The target is a STAS/SEC14 domain-containing protein from Maricaulis.

Target sequence: MPVILEAGSPASLLLVRFSGTLAPDGAAEDLARISEESAGYSALLADWREAEIALSTIEFMSLTDDWFRMPAARLKAAHIFHAERHKDQAMLFQTKGFLVGGQFRVFSEYGEARSWLDAWTGPRA

Starting antibody Fv, numbered sequentially along each chain: VH: EVQLVESGAEVKKPGSSVKVSCKASGGTIKYYVITWVRQAPGQGLEWVGGFAPIFDEANYAQKFQGRVTITADESTSTAYMELTSLTSEDTAVYYCARIVLLLFPKIAPWGQGTLVTVSS VL: DIQLTQSPSSLSASVGDRVTITCQASQDINDKLNWYQQKPGKAPNLLIYDADKLQTGVPSRFRGSGSGTDFTFTISSLQPEDIATYYCQQDFSRPPTFGQGTRLEIK

This is the structural model for those sequences.
């Protein structure tokens, strides 16, 4: 699955863009690679809107379990899902994060996600 | 419109257990987190724990870890909270609530509350 | 856990007065701050979510504002039916936590 990783502005932000099919074979490895690459960043913005999520409900639940055990899940994070195509996935992802206490939020609009993340990522004096 | 209806008031002895129920009418509990929040007489609100039926997984406030179990029966749209080893400090109204998974998670709707009285 | 501190703990005001209640978080919680009204013998009722968004069916005299650590709840013109205890609540991180409450009485 093509996953585009780049430093954002500020450089402590990791930008992740999914562009392709998230399939049962390799989905966990894709997320593990993102988590490995997240070392040295303080925040994450993951844009799923262009992804085709070709996972059953049970497969996606298992993937979210795997994600929330990874180091990247400790980052302050915004995840952007397509409002209509990914409604169920966004709900499942948010539910799991609430249960385990992840420092994240789910959005359907880039501007809202970015504004929220920018307000959050600064250290408090 | 979803309504949450809780079981009736309970009077318990110290050291015993209580199991309260929370039934959703007009909706489902399958895709939501069902939580309990309690309020001791004259006091504020305190989160007890939550359960997500779809994940068959719970998380509890550390204060209650080991004493509380939250479960659900999806076929009856009913959640249950069991609290064990009761003391007089557990006397409170116990509210169930459903986490609304909109843009931001928030606690709504709420049940009417179950008074649990623990008297020595 | 994130502590929320409300001020004042109680207040008394006249019908028509502007009422202001504040809530201070022990850390930055962005806009993930909600406001509840609890009338005696009733469950809490959500009024404001995400710092400044009015829940459907809530009168427009209720307003919220703020972000980060400092939040304000305002009733623009106090009505007799607004006798209640008001709570702020954060859902930024688990566990969700509540302020200690502000009891509002009508003079």
């Amino acid at each position: 699955m093509p996953v585009i990783l780049e430093a954002g502005s500020p450089a402590s932000l990791l930008l992740v863009r999914f562009s392709g099919t998230l399939a049962p074979d390799g989905a966990a490895e894709d997320l593990a690679r993102i988590s490995e690459e997240s070392a040295g960043y303080s925040a994450l913005l993951a844009d799923w809107r262009e992804a085709e999520i070709a996972l059953s409900t049970i497969e996606f639940m298992s993937l979210t379990d795997d994600w929330f055990r990874m180091p990247a899940a400790r980052l302050k994070a915004a995840h952007i899902f397509h409002a209509e195509r990914h409604k169920d996935q966004a709900m499942l992802f948010q539910t799991k994060g609430f249960l385990v206490g992840g420092q994240f939020r789910v959005f359907s609009e880039y501007g809202e996600a970015r504004s929220w993340l920018d307000a959050w990522t600064g250290p408090r004096a | 419109e979803v309504q949450l209806v809780e079981s009736g008031a309970e009077v318990k002895k110290p050291g015993s257990s209580v199991k309260v129920s929370c039934k959703a009418s007009g909706g489902t509990i399958k895709y939501y987190v069902i939580t309990w929040v309690r309020q001791a007489p004259g006091q504020g609100l305190e989160w007890v724990g939550g359960f997500a039926p779809i994940f068959d997984e719970a998380n509890y406030a550390q204060k209650f870890q080991g004493r509380v179990t939250i479960t659900a029966d999806e076929s009856t749209s009913t959640a249950y909270m069991e609290l064990t080893s009761l003391t007089s400090e557990d006397t409170a109204v116990y509210y169930c609530a459903r986490i609304v998974l909109l843009l931001f998670p928030k606690i709504a709707p709420w049940g009417q509350g179950t008074l649990v009285t623990v008297s020595s | 856990d994130i502590q929320l501190t409300q001020s004042p703990s109680s207040l008394s005001a006249s019908v028509g007065d502007r009422v202001t209640i504040t809530c201070q978080a022990s850390q930055d919680i962005n806009d993930k701050l909600n406001w509840y009204q609890q009338k005696p013998g009733k469950a809490p009722n959500l009024l404001i979510y995400d710092a400044d968004k009015l829940q459907t069916g809530v009168p427009s005299r209720f307003r919220g504002s703020g972000s980060g650590t400092d939040f304000t709840f305002t009733i623009s013109s106090l009505q007799p039916e607004d006798i209640a205890t008001y709570y702020c609540q954060q859902d930024f991180s688990r566990p969700p936590t509540f302020g200690q409450g502000t009891r509002l009485e009508i003079k």

All structures and binding outcomes here are computational predictions, and none has been measured.

## Round 1

VH L101I/VL D31S changes a CDR-H3 leucine that grazes target M91, Q94 and T95, and a CDR-L1 aspartate that forms a salt bridge with target R105. The variant ranks worse than the starting sequence, which remains the parent. VH I101 packs against target Q94 and F98, while VL S31 has no stable contact. The lost charge pair may outweigh the added packing, although the two effects are not separated.

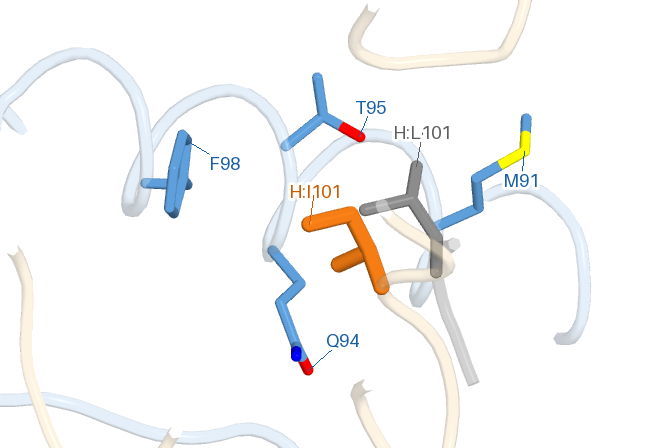
VH L101I beside target M91, Q94, T95 and F98, with the old side chain gray, the new one orange and target residues blue. Throughout, dashed lines are the polar contacts of just the one model drawn; the text counts only contacts that most of the models share.

## Round 2

VH P105E replaces a CDR-H3 proline that only brushes target Q94. Predicted affinity is higher, and this variant becomes the parent sequence. The glutamate makes no lasting contact with the target, so its contacts do not explain the gain.

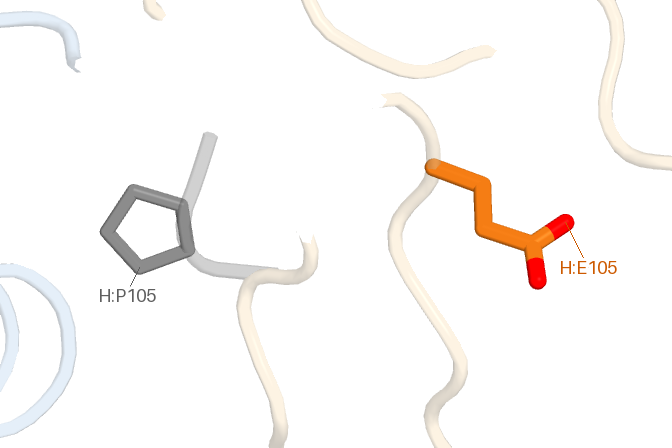
VH P105E, with the old binder superposed on the new pose and no target residue near enough to draw.

## Round 3

VH E57L alters a CDR-H2 glutamate that pairs with target K96 and packs against L99, but lies near the like charge of target D65. The substitution is computed to be unfavorable and is dropped. Leucine packs against both K96 and L99. In this parent, losing the salt bridge may cost more than relieving the repulsion returns.

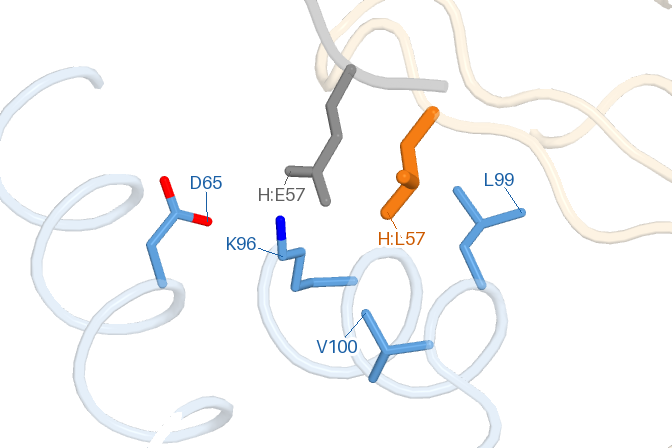
VH E57L with target D65, K96, L99 and V100.

## Round 4

VH F55G removes a CDR-H2 ring that rests on the helical target residues M61, L92, T95 and K96. By the model, the variant is far less likely to bind, so the phenylalanine stays. Glycine barely reaches target K96, and VH L101 loses its packing on target Q94. A largely nonpolar patch is probably left unfilled.

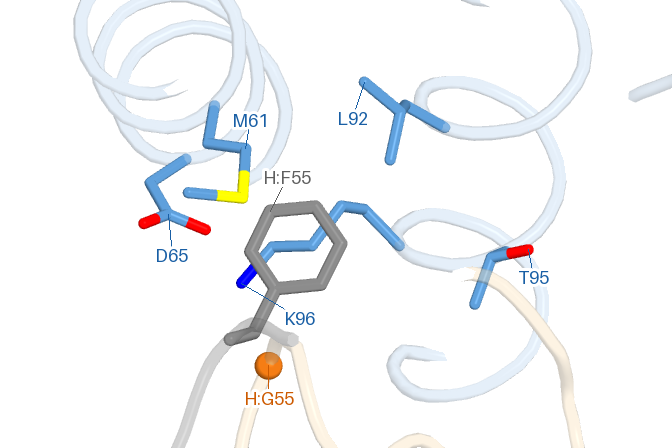
VH F55G with target M61, D65, L92, T95 and K96.

## Round 5

VH L102I exchanges a CDR-H3 leucine, in marginal contact with target Q94, for its isomer. Predicted affinity is essentially unchanged, and the parent sequence is retained. Isoleucine touches Q94 just as lightly, which may be why the different branching matters little.

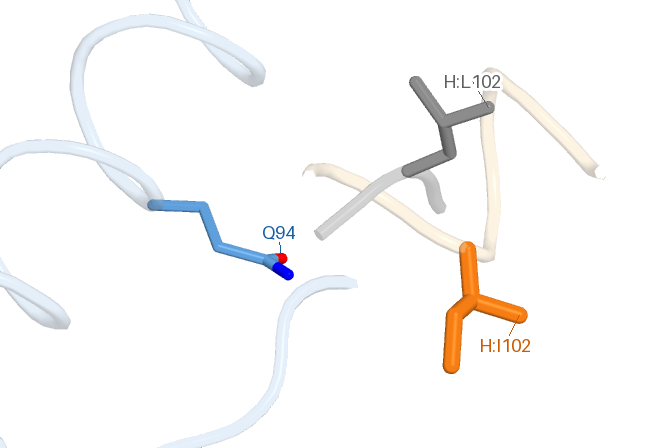
VH L102I next to target Q94.

## Round 6

VL N30S shortens a CDR-L1 residue that has no consistent target contact in the parent sequence. The variant ranks about level and is not adopted. Serine only skims target W116 and A119, so neither small polar residue appears to contribute much here.

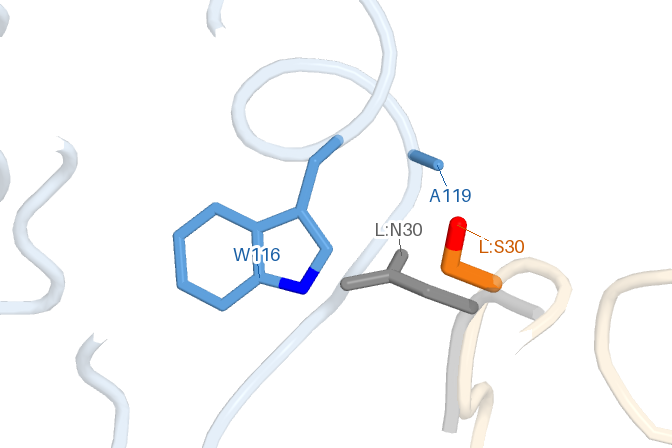
VL N30S near target W116 and A119, with the old binder superposed on the new pose.

## Round 7

VH I54W/F104N changes a CDR-H2 isoleucine packed against target M61 and L92, and a CDR-H3 phenylalanine without steady target contact. The pair ranks far worse and is discarded. The model cannot place this variant on the target with confidence, so its contacts are unknown. Tryptophan may be too bulky for the isoleucine's site, but an effect of asparagine on CDR-H3 is also possible.

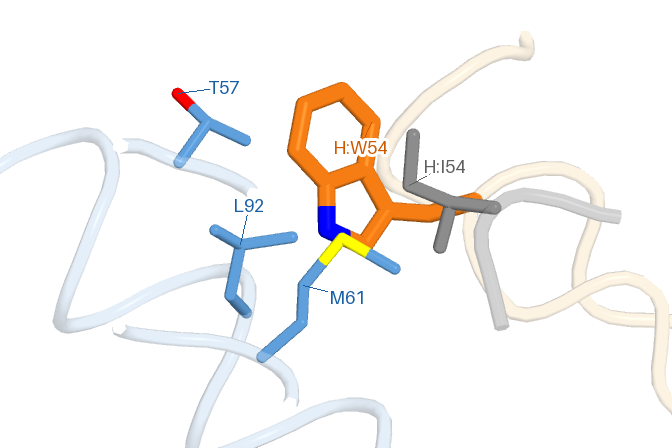
VH I54W with target T57, M61 and L92.

## Round 8

VH I107V/VL K32F alters one residue in CDR-H3 and one in CDR-L1, neither of which holds a stable target contact in the parent. Predicted affinity is much higher, and both substitutions enter the parent sequence.

VH V107 remains out of contact, whereas VL F32 packs against target Q103, F104, R105, W116 and W120. New packing also appears between VH F55 and target D65, VH L103 and target A83, and VH F104 and target S108. An aromatic ring plausibly suits this site, between a strand and two helical tryptophans, better than a lysine that could be repelled by target R105. Neither substitution is tested alone, however.

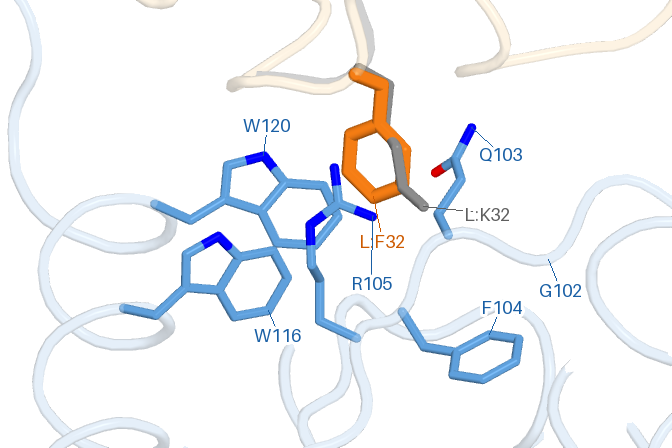
VL K32F among target G102, Q103, F104, R105, W116 and W120.

## Round 9

VL D28Y/R94Y replaces a CDR-L1 aspartate paired with target R124, and a CDR-L3 arginine that hydrogen-bonds to the backbone of target F98 and packs against G101. The combination is computed to be strongly unfavorable, and the parent stands. VL Y28 packs against target A119, and VL Y94 against target F98 and G101. The pose shifts, and target L99 trades contacts with VH V33 and E57 for VH A52 and F55. Ring packing apparently fails to compensate for the two lost polar interactions.

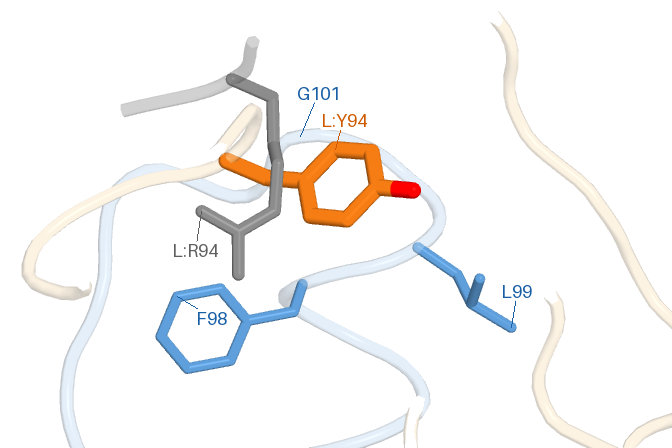
VL R94Y with target F98, L99 and G101, with the old binder superposed on the new pose.

## Round 10

VL D31L/D50H substitutes two aspartates, in CDR-L1 and CDR-L2, that both form salt bridges with target R105; VL D31 also hydrogen-bonds to target W116. This variant ranks far below the parent and is set aside. VL L31 packs against target W116, while VL H50 scarcely touches target R105. The binder shifts, gaining a hydrogen bond from VH Y31 to target D88 but losing one from VH N59 to the target L99 backbone. Depriving the arginine of both acidic partners is a likely cause.

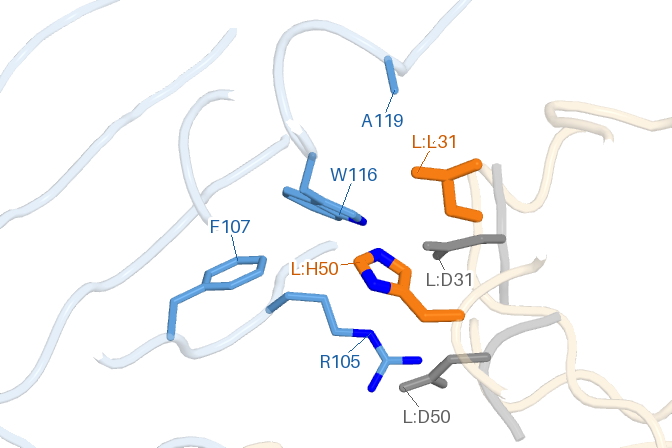
VL D31L/D50H with target R105, F107, W116 and A119.

## Round 11

VH V33F/VL D31Q changes a CDR-H1 valine lying against target F98 and L99, along with the aspartate that engages target R105 and W116. Predicted affinity is much lower, so neither substitution is kept. VH F33 contacts the same two residues as valine, but VL Q31 finds no steady partner. The pose moves, separating VH N59 from target L99 and VH I99 from target F98. Crowding by the ring, the missing charge or both could be responsible.

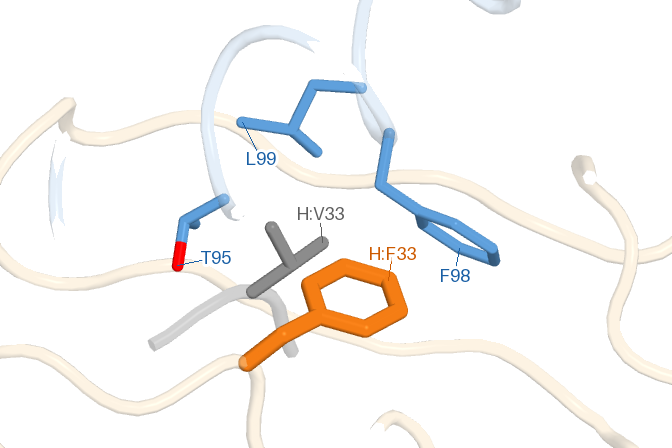
VH V33F against target T95, F98 and L99.

## Round 12

VH F51Y/VL F32D modifies a CDR-H2 residue that grazes target L99 and the CDR-L1 ring seated on target Q103, F104, R105, W116 and W120. The variant is less likely to bind, by the model, and is not carried forward. VH Y51 remains peripheral. VL D32 forms a salt bridge with target R105 but gives up the ring's packing, and CDR-H3 loses contacts with target A83, F98 and S108. Broad aromatic contact seems more useful here than another charge pair, though the tyrosine may share in the loss.

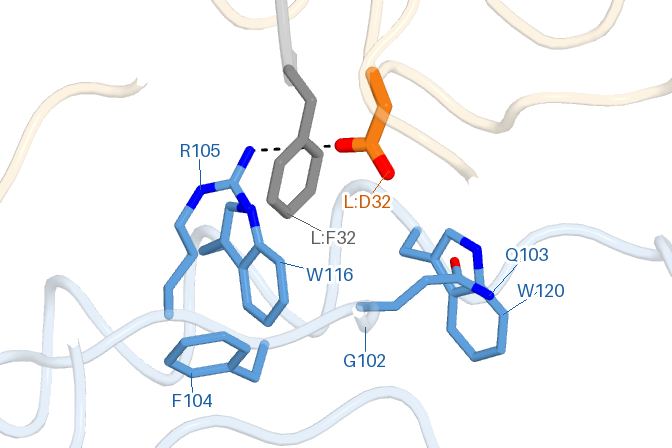
VL F32D among target G102, Q103, F104, R105, W116 and W120.

## Round 13

VL P96L replaces a CDR-L3 proline that makes no regular target contact. The change is computed to be roughly neutral, leaving the parent in place. Leucine just reaches target F98. Elsewhere, gains and losses may cancel: VH V100 picks up packing on target F98, for example, while VH L101 loses it.

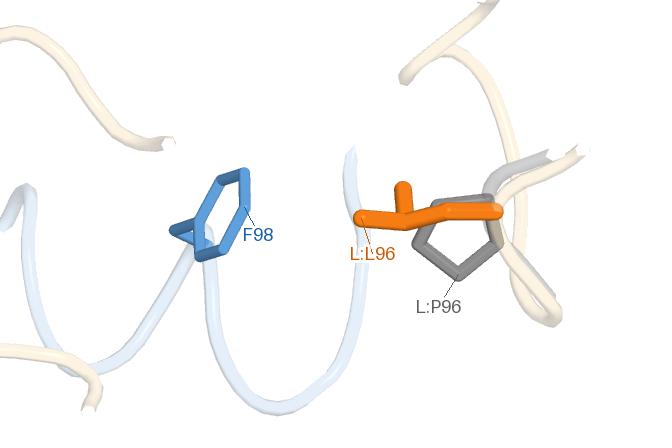
VL P96L near target F98.

## Round 14

VH E57L returns on the current parent, where the glutamate still pairs with target K96, packs against L99 and sits near D65. It ranks about the same as the parent, which keeps the glutamate. Leucine again packs against target K96 and L99, and VL F32 loses contact with target Q103. Together with round 3, this suggests that the salt bridge's value depends on the rest of the interface, although the local contacts do not show why.

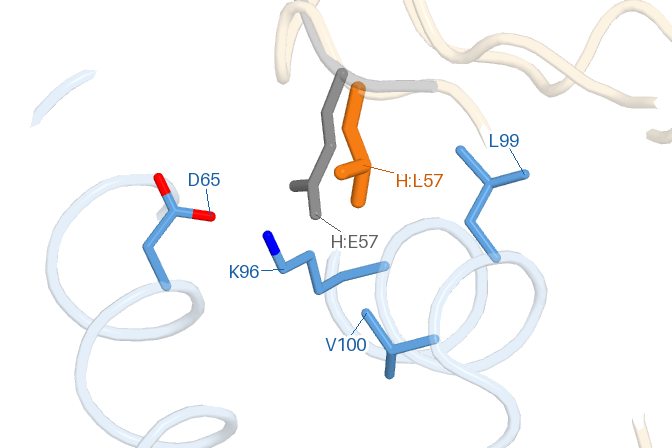
VH E57L with target D65, K96, L99 and V100.

## Round 15

VL D28E/D31P changes the CDR-L1 aspartates that pair with target R124 and R105, respectively, the latter also hydrogen-bonding to target W116. Predicted affinity is lower, and the parent is unchanged. VL E28 only brushes target A119, W120 and T121, and VL P31 barely meets target W116. Both salt bridges disappear, which probably accounts for the decline. Glutamate keeps the charge but not the pairing, perhaps because of its length or because the proline reshapes the loop.

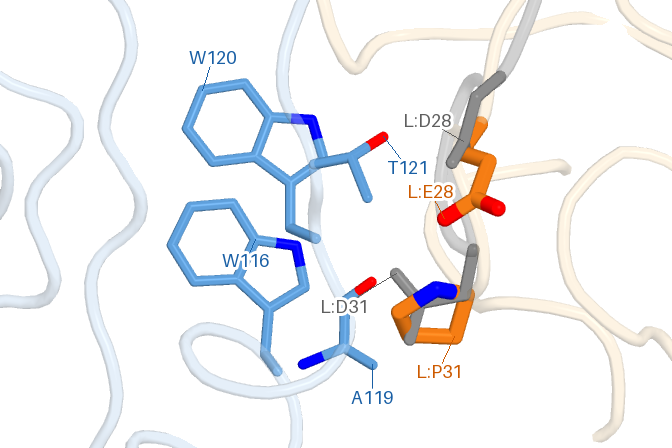
VL D28E/D31P with target W116, A119, W120 and T121, with the old binder superposed on the new pose.

## Final design and target preferences

The best design is the round 8 variant, carrying VH P105E/I107V and VL K32F. It ranks far better than the start, and its interface is predicted with confidence.

Final sequence: VH: EVQLVESGAEVKKPGSSVKVSCKASGGTIKYYVITWVRQAPGQGLEWVGGFAPIFDEANYAQKFQGRVTITADESTSTAYMELTSLTSEDTAVYYCARIVLLLFEKVAPWGQGTLVTVSS VL: DIQLTQSPSSLSASVGDRVTITCQASQDINDFLNWYQQKPGKAPNLLIYDADKLQTGVPSRFRGSGSGTDFTFTISSLQPEDIATYYCQQDFSRPPTFGQGTRLEIK

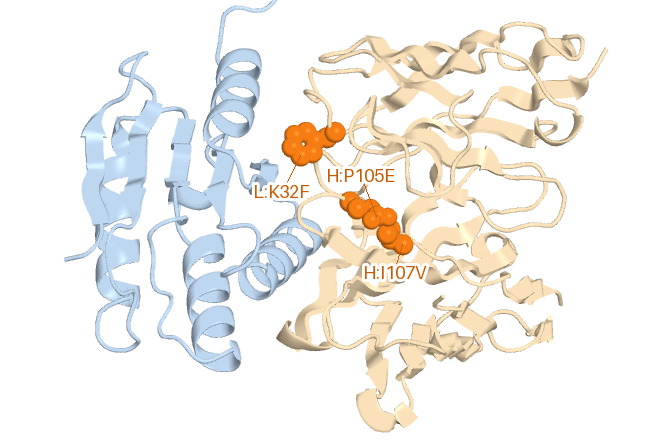
The final complex, with the target pale blue, the binder pale orange and side chains that differ from the start as orange spheres.

The predictions favor nonpolar coverage of the target's helical surface around M61, L92, T95, F98 and L99. A large ring at VH 55 has the most direct support. Compact aliphatic residues at VH 33 and 54 appear preferable to aromatic ones, though each was enlarged only alongside another substitution.

Around target R105, W116 and W120, the predictions favor phenylalanine at VL 32 with aspartates at VL 31 and 50. Every variant lacking VL D31 ranks worse, always with a second change present. VL D28, paired with target R124, and VL R94, bonded to the target F98 backbone, also appear worth keeping. VH E57 does as well as leucine or better, while VH 102, VL 30 and VL 96 tolerate the substitutions tried. The changes to avoid are those that remove the rings at VH 55 or VL 32, add bulk at already packed sites, or strip the target's arginines of their acidic partners.